The target is a cupin protein from the bacterium Pandoraea, and the binder is a nanobody, a single antibody domain that grips mainly through three loops, CDR1, CDR2 and CDR3.

Target sequence: MTASSTPSLITFAPAQAGEAIFDHPAEARRVSGNPQRVTRPFYTDALGEFDCGEWTCEPGAWCIAFGPHRQEYFSIIEGRIRISDLEGNASEFGPGDACVIPAGFEGVFEVVEPVRKHFVMFERKAT
Starting nanobody sequence: QVQLQESGGGLVQPGGSLRLSCAASGTSYIYFVGGWYRQAPGKERELVASIILPDSTKYAESVEGRFTISRDNVKNTLYLQMNSLKPEDTAMYYCRDFLSESWGQGTQVTVSS

Computed backbone of the complex, before any changes:
């Protein structure tokens, strides 16, 4: 079998998922509960800048603070979440909704109903 | 259901200080995230100060350097320390819990000579 110079598509089929990663929000950032989060990675580029996959989470809430080079796109497949900012403005997302969390964003991420989302995390690896 | 109780308002002379408190009940937050708002008669309610993380605070421009938001997570209480008070700070002050989106009943602050 000869190696191809053109990469194949990566689909979000369950058989193509990487090993699941289980975690919880850091204790210092937990607002309510201690929800288990599960990340199923599908693709990370060679530089580790572009990382995407599927993510699930139990109900709970925690503070998020994105650095100046980290951004996330996500779309909700199942469940419901709410994200609020430092001014107390909140947005709610259910199945079919999408969002970008831009670099520098600070707020509260709340899982209202058990959620499954597809995500893309981008972080510039500057030198 | 989250219930918020503000206290610490009152009448004070210009240049004086007050400390507002907002106690939350009906929940056991690990980390109280919220803010203080104020509303003068005939005006819209405006954000005065908010806190999410120790280093993640926001202040209205008109109060920066004079007001300080803080919290005691053990007591589920937000505080607003108000120094160098001016007549323009006269308003009903409200506490808000960002997670439940609940409001308190308000506490009046009156600054007059």
């Amino acid at each position: 079998m000869t190696a191809s110079s053109t990469p194949s598509l990566i689909t979000f089929a369950p058989a193509q998922a990487g090993e699941a990663i289980f975690d919880h929000p850091a204790e210092a950032r937990r607002v309510s509960g201690n929800p288990q989060r599960v990340t199923r990675p599908f693709y990370t580029d060679a530089l580790g800048e572009f990382d995407c996959g599927e993510w699930t989470c139990e109900p709970g809430a925690w503070c998020i603070a994105f650095g100046p080079h980290r951004q996330e796109y996500f779309s909700i497949i199942e469940g419901r979440i709410r994200i609020s900012d430092l001014e107390g403005n909140a947005s709610e997302f259910g199945p079919g909704d999408a969002c970008v969390i831009p670099a520098g964003f600070e707020g509260v991420f709340e899982v209202v109903e058990p959620v499954r989302k597809h995500f893309v995390m981008f972080e510039r690896k500057a030198t | 259901q989250v219930q918020l109780q503000e206290s610490g308002g009152g009448l004070v002379q210009p240049g004086g200080s007050l400390r507002l408190s907002c106690a939350a009940s009906g929940t056991s937050y690990i980390y109280f995230v919220g803010g203080w708002y104020r509303q003068a008669p005939g005006k819209e309610r405006e954000l005065v100060a908010s806190i999410i993380l120790p280093d993640s605070t926001k202040y209205a421009e008109s109060v920066e350097g004079r007001f300080t938001i803080s919290r005691d997570n053990v007591k589920n209480t937000l505080y607003l320390q108000m120094n160098s008070l001016k007549p323009e700070d006269t308003a009903m002050y409200y506490c808000r819990d960002f997670l439940s989106e609940s409001w308190g009943q308000g506490t009046q602050v009156t600054v007059s000579s």

Residues are numbered sequentially along each chain, not by an antibody scheme. Every structure here is a computer prediction, and every effect on binding is computed from that modelled interface, not measured.

In the starting model, CDR1 lies along the target's R30–V31 stretch. Binder I30 rests against target R30 and shares a backbone-to-backbone hydrogen bond with V31, Y31 covers V31 and C63, and V33 covers V31 and V108. In CDR2, I52 sits against target L86, G107 and V108, while L53 reaches R29 and C63. S50 hydrogen bonds to the backbone of L86, S56 bonds to E106, and K58 forms a salt bridge with E87. In CDR3, R96 hydrogen bonds to the backbone of G88, F98 lies over G88, and L99 meets A61 and E110. Two framework residues, Y37 and L47, both engage E87. This design is the first reference.

**Mutant 1: S56Y and L99W**

Swapped into the reference, the S56Y and L99W replacements are predicted to impair binding severely. The reference stays as it was. In the reference, S56 in CDR2 hydrogen bonds to target E106, and L99 in CDR3 rests against A61 and E110. The mutant's placement is too uncertain to read new contacts for Y56 or W99. Both replacements add a large aromatic ring, so crowding is a plausible reason, but the pair cannot show which one matters.

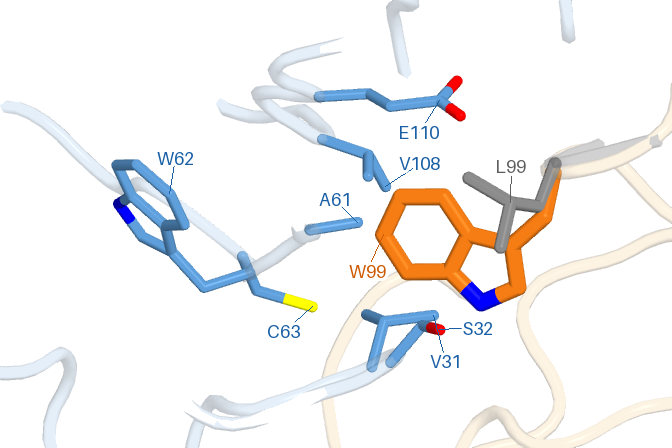
The L99W replacement laid onto the earlier design's pose, with the old side chain in gray, the new one in orange and target residues, including A61, C63 and E110, in blue. These views use one predicted model apiece and draw its polar contacts as dashes; a bond that most other predictions lack is treated as absent in the text.

**Mutant 2: Y31N and E101D**

With Y31N and E101D, the binder is predicted to hold the target more firmly, and this mutant becomes the new reference. In CDR1, Y31 had covered target V31 and C63. N31 gives up that contact, but its side chain hydrogen bonds to the backbone of A28 and R30, and its own backbone pairs with that of R30. In CDR3, E101D keeps the negative charge and only a loose contact with R82. R96 also gains contact with G88. A small polar amide probably suits this exposed target backbone, though the two replacements were not separated.

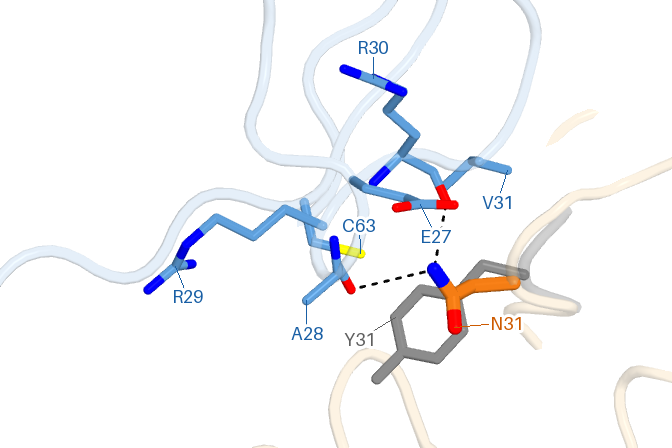
The Y31N replacement beside target residues A28, R29, R30, V31 and C63.

**Mutant 3: T57P and R96H**

Benchmarked against the reference, the T57P and R96H mutant is predicted to rank about equally for binding. It is not carried forward. T57, in CDR2, has only a light contact with target L86, and P57 has no steady one. In CDR3, H96 still lies against G88 but loses the arginine's hydrogen bond to that residue's backbone. S56 also loses its bond to E106, and K58 its packing against E87. These losses do not explain an unchanged ranking.

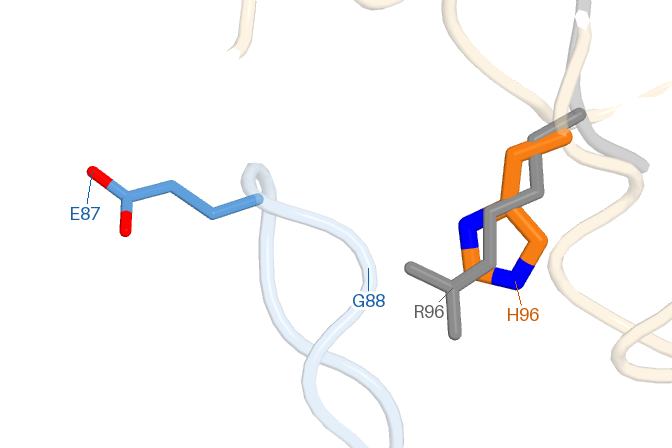
The R96H replacement beside target residues E87 and G88.

**Mutant 4: S50F and R96K**

Swapped into the reference, the S50F and R96K replacements are predicted to weaken binding greatly, so the reference stands. S50, in CDR2, hydrogen bonds to the backbone of target L86; F50 can only press against L86. In CDR3, K96 keeps the hydrogen bond to the backbone of G88 but loses the packing there. CDR1 shifts, with I30 moving from V31 to G33, N31 bonding to the backbone of E27 and V33 reaching C63. L47 loses E87, and S56 loses E106. Phenylalanine's bulk and lack of a hydrogen-bonding group may hurt at position 50, but R96K could share the blame.

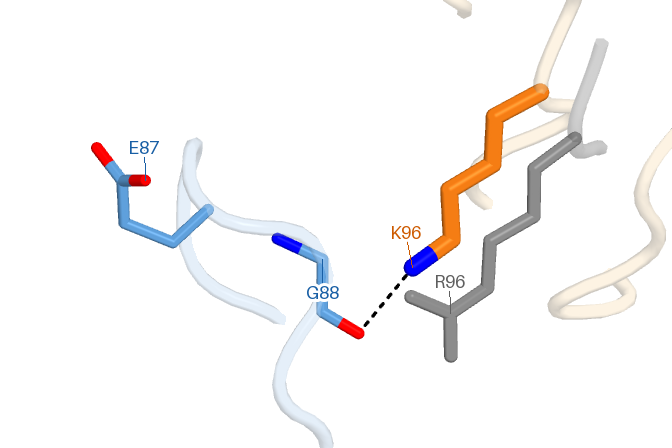
The R96K replacement beside target residues E87 and G88.

**Mutant 5: Y29R and S56I**

With Y29R and S56I, the binder is predicted to hold the target about as firmly as before. The reference is kept. Y29, in CDR1, lies only loosely near target V31, and R29 does the same. In CDR2, S56 gives up its hydrogen bond to E106, while I56 rests against L86 and E106. New nonpolar contact may offset the lost hydrogen bond.

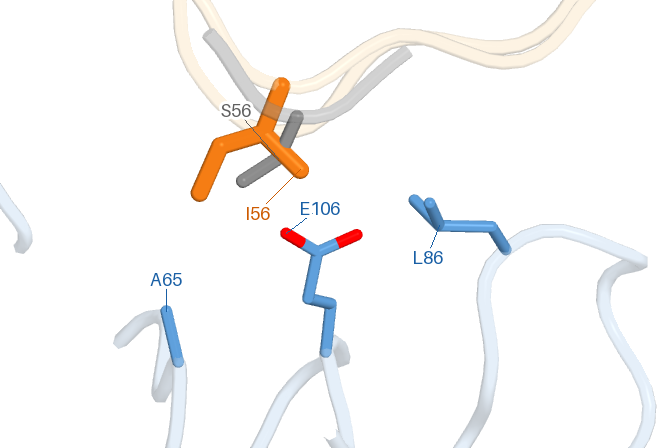
The S56I replacement beside target residues A65, L86 and E106.

**Mutant 6: Y29P**

Benchmarked against the reference, the Y29P mutant is predicted to rank about level for binding, and it is not adopted. P29 makes firmer contact with target V31 than Y29 did, while L99 in CDR3 loses its contact with A61. The gain and the loss may balance, and the tyrosine ring does not appear essential at this edge of CDR1.

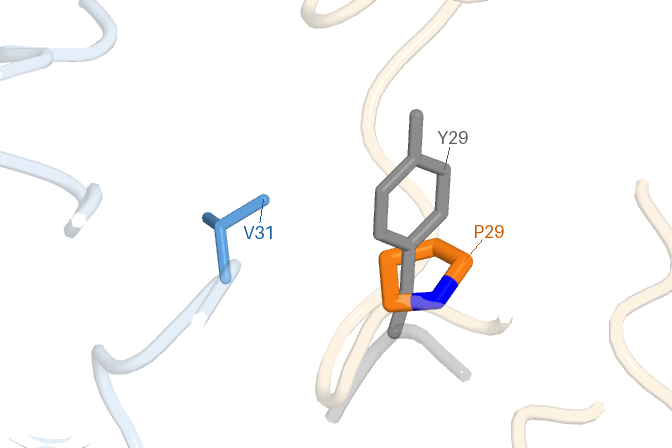
The Y29P replacement beside target residue V31.

**Mutant 7: I52L**

Swapped into the reference, the I52L replacement is predicted to boost binding, and the mutant becomes the new reference. In the middle of CDR2, I52 touches target C63, L86, G107 and V108. L52 keeps the first three and exchanges V108 for E106. Nearby, L53 gains V31 and I30 moves from V31 to G33, while N31 loses its hydrogen bond to the A28 backbone and its backbone pairing with R30. The two side chains are equally greasy and similar in size, so the benefit probably comes from leucine's different shape.

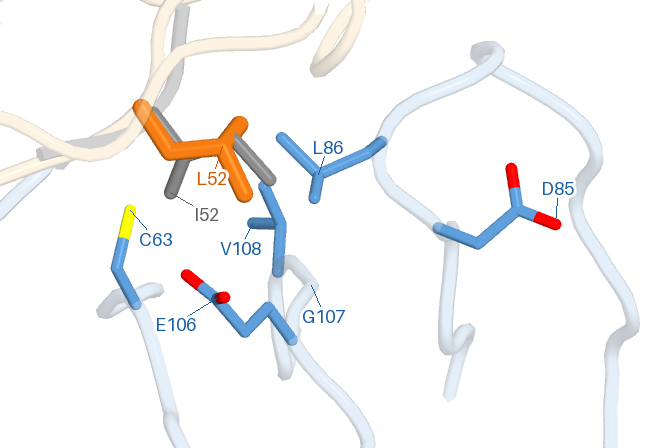
The I52L replacement beside target residues C63, L86, E106, G107 and V108.

**Mutant 8: R96Y**

With R96Y, the binder is predicted to hold the target much less firmly, and the reference stays. In CDR3, Y96 still lies against target G88 but loses the arginine's hydrogen bond to its backbone. Neighbors shift too: Y37 moves its hydrogen bond from the backbone of E87 to that of L86 and now packs against E87, L47 loses E87, and S50 loses its bond to the L86 backbone. I30 gains S32. R96H lost the same hydrogen bond at little predicted cost, so tyrosine's larger size, disturbing the neighbors, is the likelier problem.

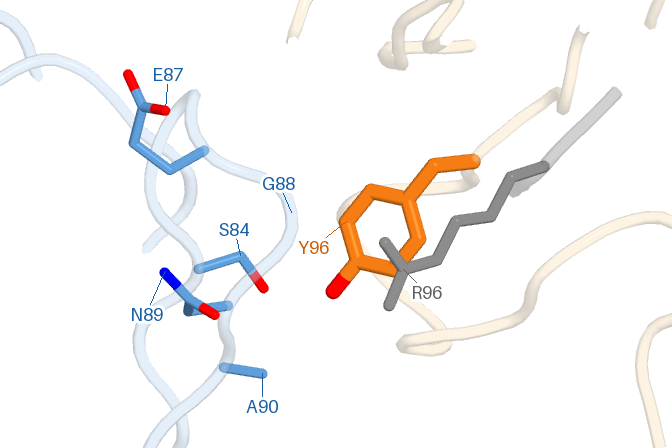
The R96Y replacement beside target residues S84, E87, G88, N89 and A90.

**Mutant 9: F98L**

Benchmarked against the reference, the F98L mutant is predicted to rank lower for binding, so it is set aside. F98, in CDR3, lies across target L86, E87 and G88. L98 loses all three, and its backbone hydrogen bonds to R82 instead. I30 gains S32, while L53 loses V31. Leucine is greasy too, but it is smaller and lacks the flat aromatic ring, which probably leaves this patch poorly covered.

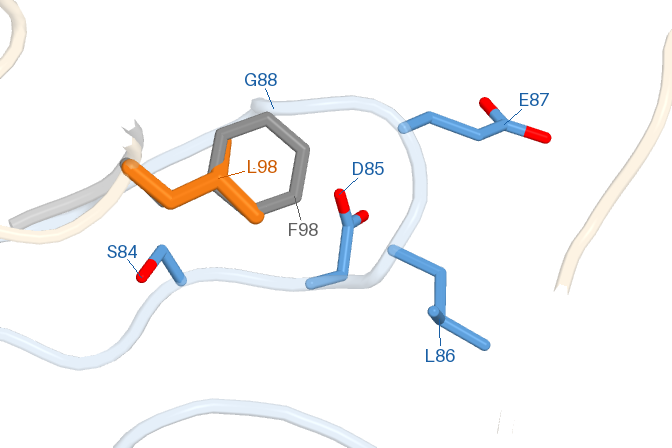
The F98L replacement beside target residues S84, D85, L86, E87 and G88.

**Mutant 10: P54D and F98Y**

Swapped into the reference, the P54D and F98Y replacements are predicted to impair binding badly. The reference does not change. P54, in CDR2, rests against target R29; D54 makes no steady contact, despite its opposite charge. Y98 keeps L86 and G88 but loses E87. Its side chain hydrogen bonds to the backbone of L86, and its own backbone bonds to R82. N31 regains hydrogen bonds to the backbone of A28 and R30, and V33 gains V108, but I30 loses G33, L52 loses C63 and L53 loses V31. The loss of nonpolar contact in CDR2 may outweigh the added hydrogen bonds, though neither replacement can be singled out.

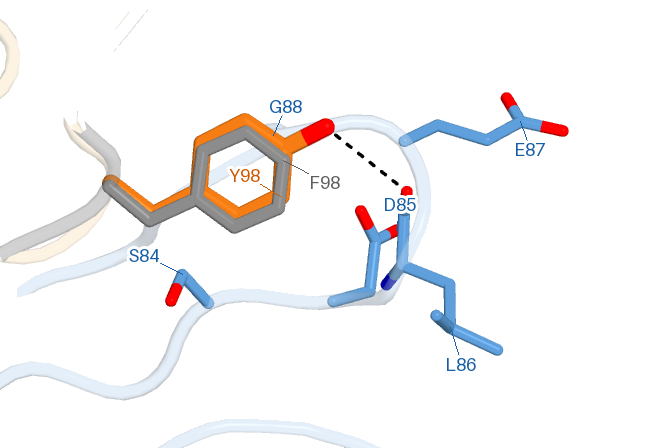
The F98Y replacement beside target residues S84, D85, L86, E87 and G88.

**Mutant 11: T57S**

With T57S, the binder is predicted to hold the target less firmly, and the mutant is dropped. T57 has only a light contact with target L86, and S57 has no steady one. The larger differences are among its CDR2 neighbors: L52 loses C63, L53 loses V31 and K58 loses L86. Serine is one methyl group smaller than threonine, but position 57's own contacts are too slight to explain the result.

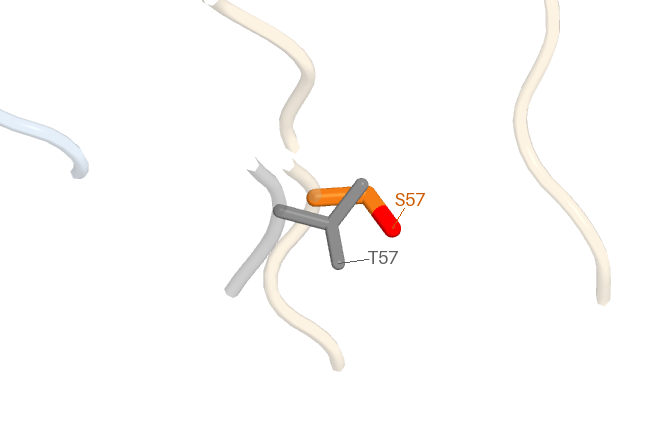
The T57S replacement, with no target residue close enough to be drawn.

**Mutant 12: F98P**

Benchmarked against the reference, the F98P mutant is predicted to rank far lower for binding, and the reference remains. P98 keeps target L86 and adds V108 and a backbone hydrogen bond to S84, but loses E87 and G88. Y37 and S50 lose their hydrogen bonds to the backbones of E87 and L86, and L47 loses E87. Y29 and I30 gain V31, and I30 also gains S32. Proline is smaller and has no aromatic ring, so it probably cannot replace phenylalanine's broad cover.

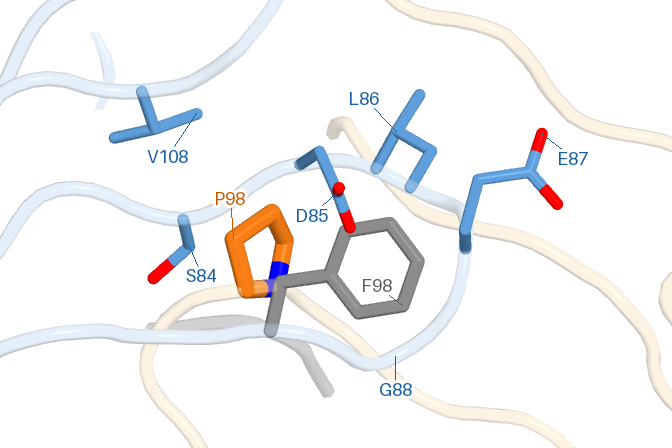
The F98P replacement beside target residues S84, L86, E87, G88 and V108.

**Mutant 13: V33L and L53K**

Swapped into the reference, the V33L and L53K replacements are predicted to weaken binding greatly, and neither is kept. L33, in CDR1, still rests against target V31, as V33 did. In CDR2, L53 had covered R29, V31 and C63; K53 leaves them for L86 and a salt bridge with E106. I30 moves from G33 to V31, P54 gains C63, and Y37 and L47 lose E87. One salt bridge may not repay the lost nonpolar cover, but V33L was not tested alone.

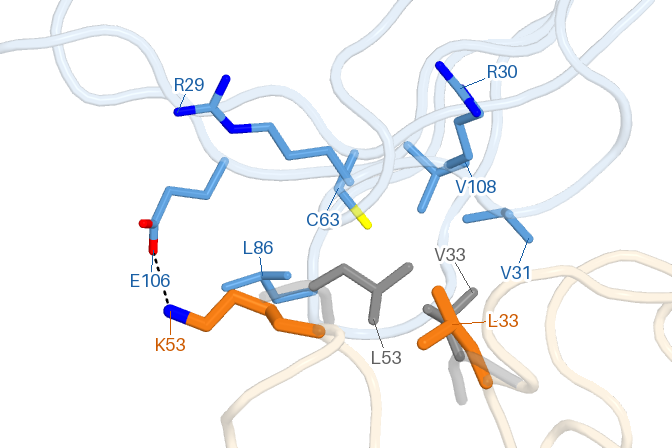
The V33L and L53K replacements beside target residues R29, V31, C63, L86 and E106.

**Mutant 14: Y29G and P54S**

With Y29G and P54S, the binder is predicted to hold the target far less firmly. The reference is unchanged. Y29 lies loosely near target V31 and S32, and P54 rests against R29. The mutant's position is too poorly defined to assign contacts to G29 or S54. Both replacements are smaller, so lost contact or a looser loop may contribute, but the pair leaves the cause open.

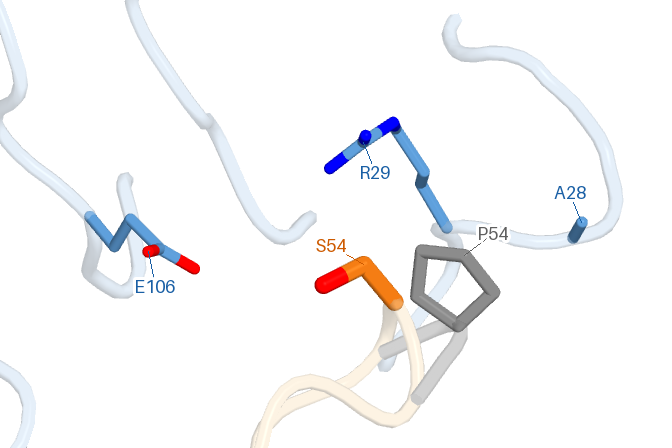
The P54S replacement laid onto the earlier design's pose, beside target residues A28, R29 and E106.

**Mutant 15: S50Y**

Benchmarked against the reference, the S50Y mutant is predicted to rank far lower for binding, and it is rejected. Y50 packs against target L86 and hydrogen bonds to E106, but loses serine's bond to the L86 backbone. Y37 and L47 lose E87, and L53 loses V31, while I30 gains S32. Tyrosine can still hydrogen bond, so its bulk is the likelier fault, forcing the neighbors out of place.

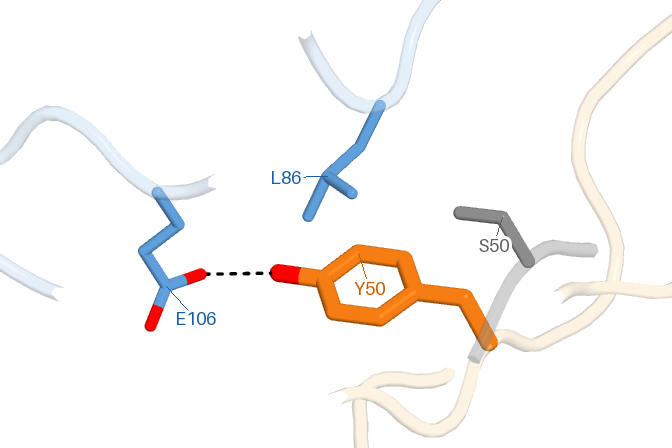
The S50Y replacement beside target residues L86 and E106.

**Mutant 16: F98T**

Swapped into the reference, the F98T replacement is predicted to impair binding, so F98 is retained. T98 loses target L86, E87 and G88 and has only faint contact with S84 and V108. L53 also loses V31. Threonine is smaller and more polar than phenylalanine, and probably leaves the patch uncovered.

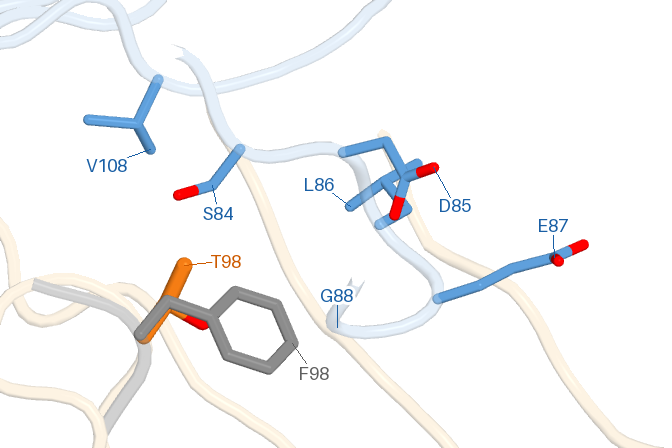
The F98T replacement beside target residues S84, L86, E87, G88 and V108.

**Mutant 17: L52N**

With L52N, the binder is predicted to hold the target much less firmly, and L52 stays. N52 keeps target C63 and L86 but loses E106 and G107. L53 loses V31 and K58 loses L86, while V33 gains V108. A polar amide is probably a poor match for this largely nonpolar contact.

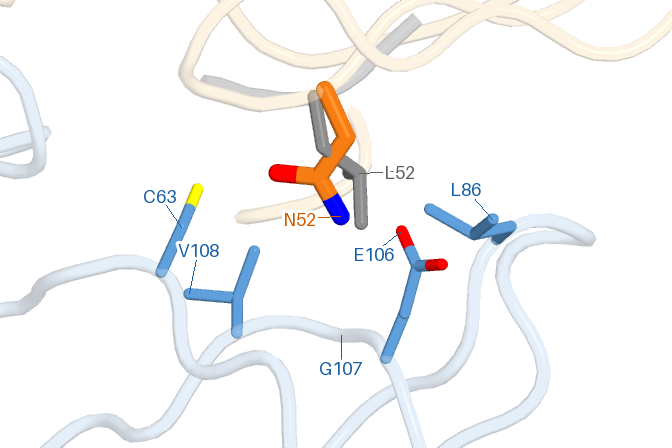
The L52N replacement beside target residues C63, L86, E106, G107 and V108.

**The final design**

The best design is the I52L mutant, which carries Y31N, E101D and I52L together. It is predicted to bind far better than the starting design.

Final nanobody sequence: QVQLQESGGGLVQPGGSLRLSCAASGTSYINFVGGWYRQAPGKERELVASILLPDSTKYAESVEGRFTISRDNVKNTLYLQMNSLKPEDTAMYYCRDFLSDSWGQGTQVTVSS

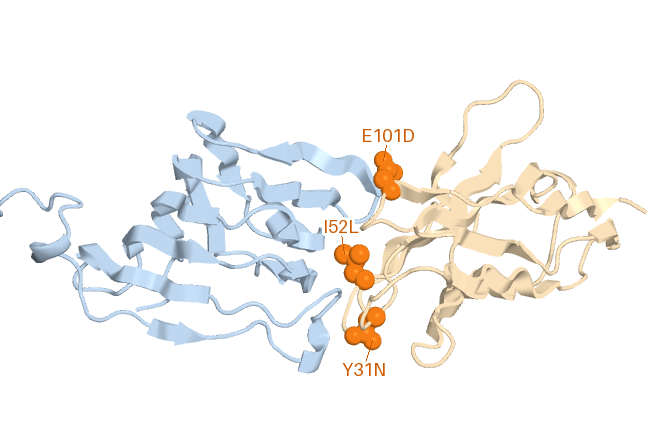
The whole final complex, with the target in pale blue, the binder in pale orange and the side chains that differ from the start as orange spheres.

**What this target wants from a binder**

The predictions favor a greasy center in CDR2. Position 52 should be aliphatic, with leucine ahead of isoleucine and asparagine far behind. L53 covers target R29, V31 and C63, and lysine there looks unfavorable, though it was tried only alongside V33L.

Position 98 calls for phenylalanine, which spans target L86, E87 and G88. Leucine, threonine and proline all fall short in the predictions; tyrosine does too, but only together with P54D.

Position 50 favors a small side chain that can hydrogen bond to the L86 backbone. Tyrosine alone is strongly disfavored, and phenylalanine fared badly alongside R96K. At position 96, arginine both bonds to and packs against G88. Tyrosine is a poor substitute, while histidine was tolerated alongside T57P in an earlier reference.

At position 31, asparagine suits the exposed target backbone near R30, though its benefit was never separated from that of E101D. K58, whose positive charge pairs with target E87, was never varied and is sensibly kept.

Some positions are more forgiving. Y29 accepted proline, and also arginine in a pair with S56I. Position 57 touches little, yet T57S still lowered the prediction, so light contact does not guarantee freedom to change. Above all, the predictions advise against adding bulk at position 50, or polarity at position 52.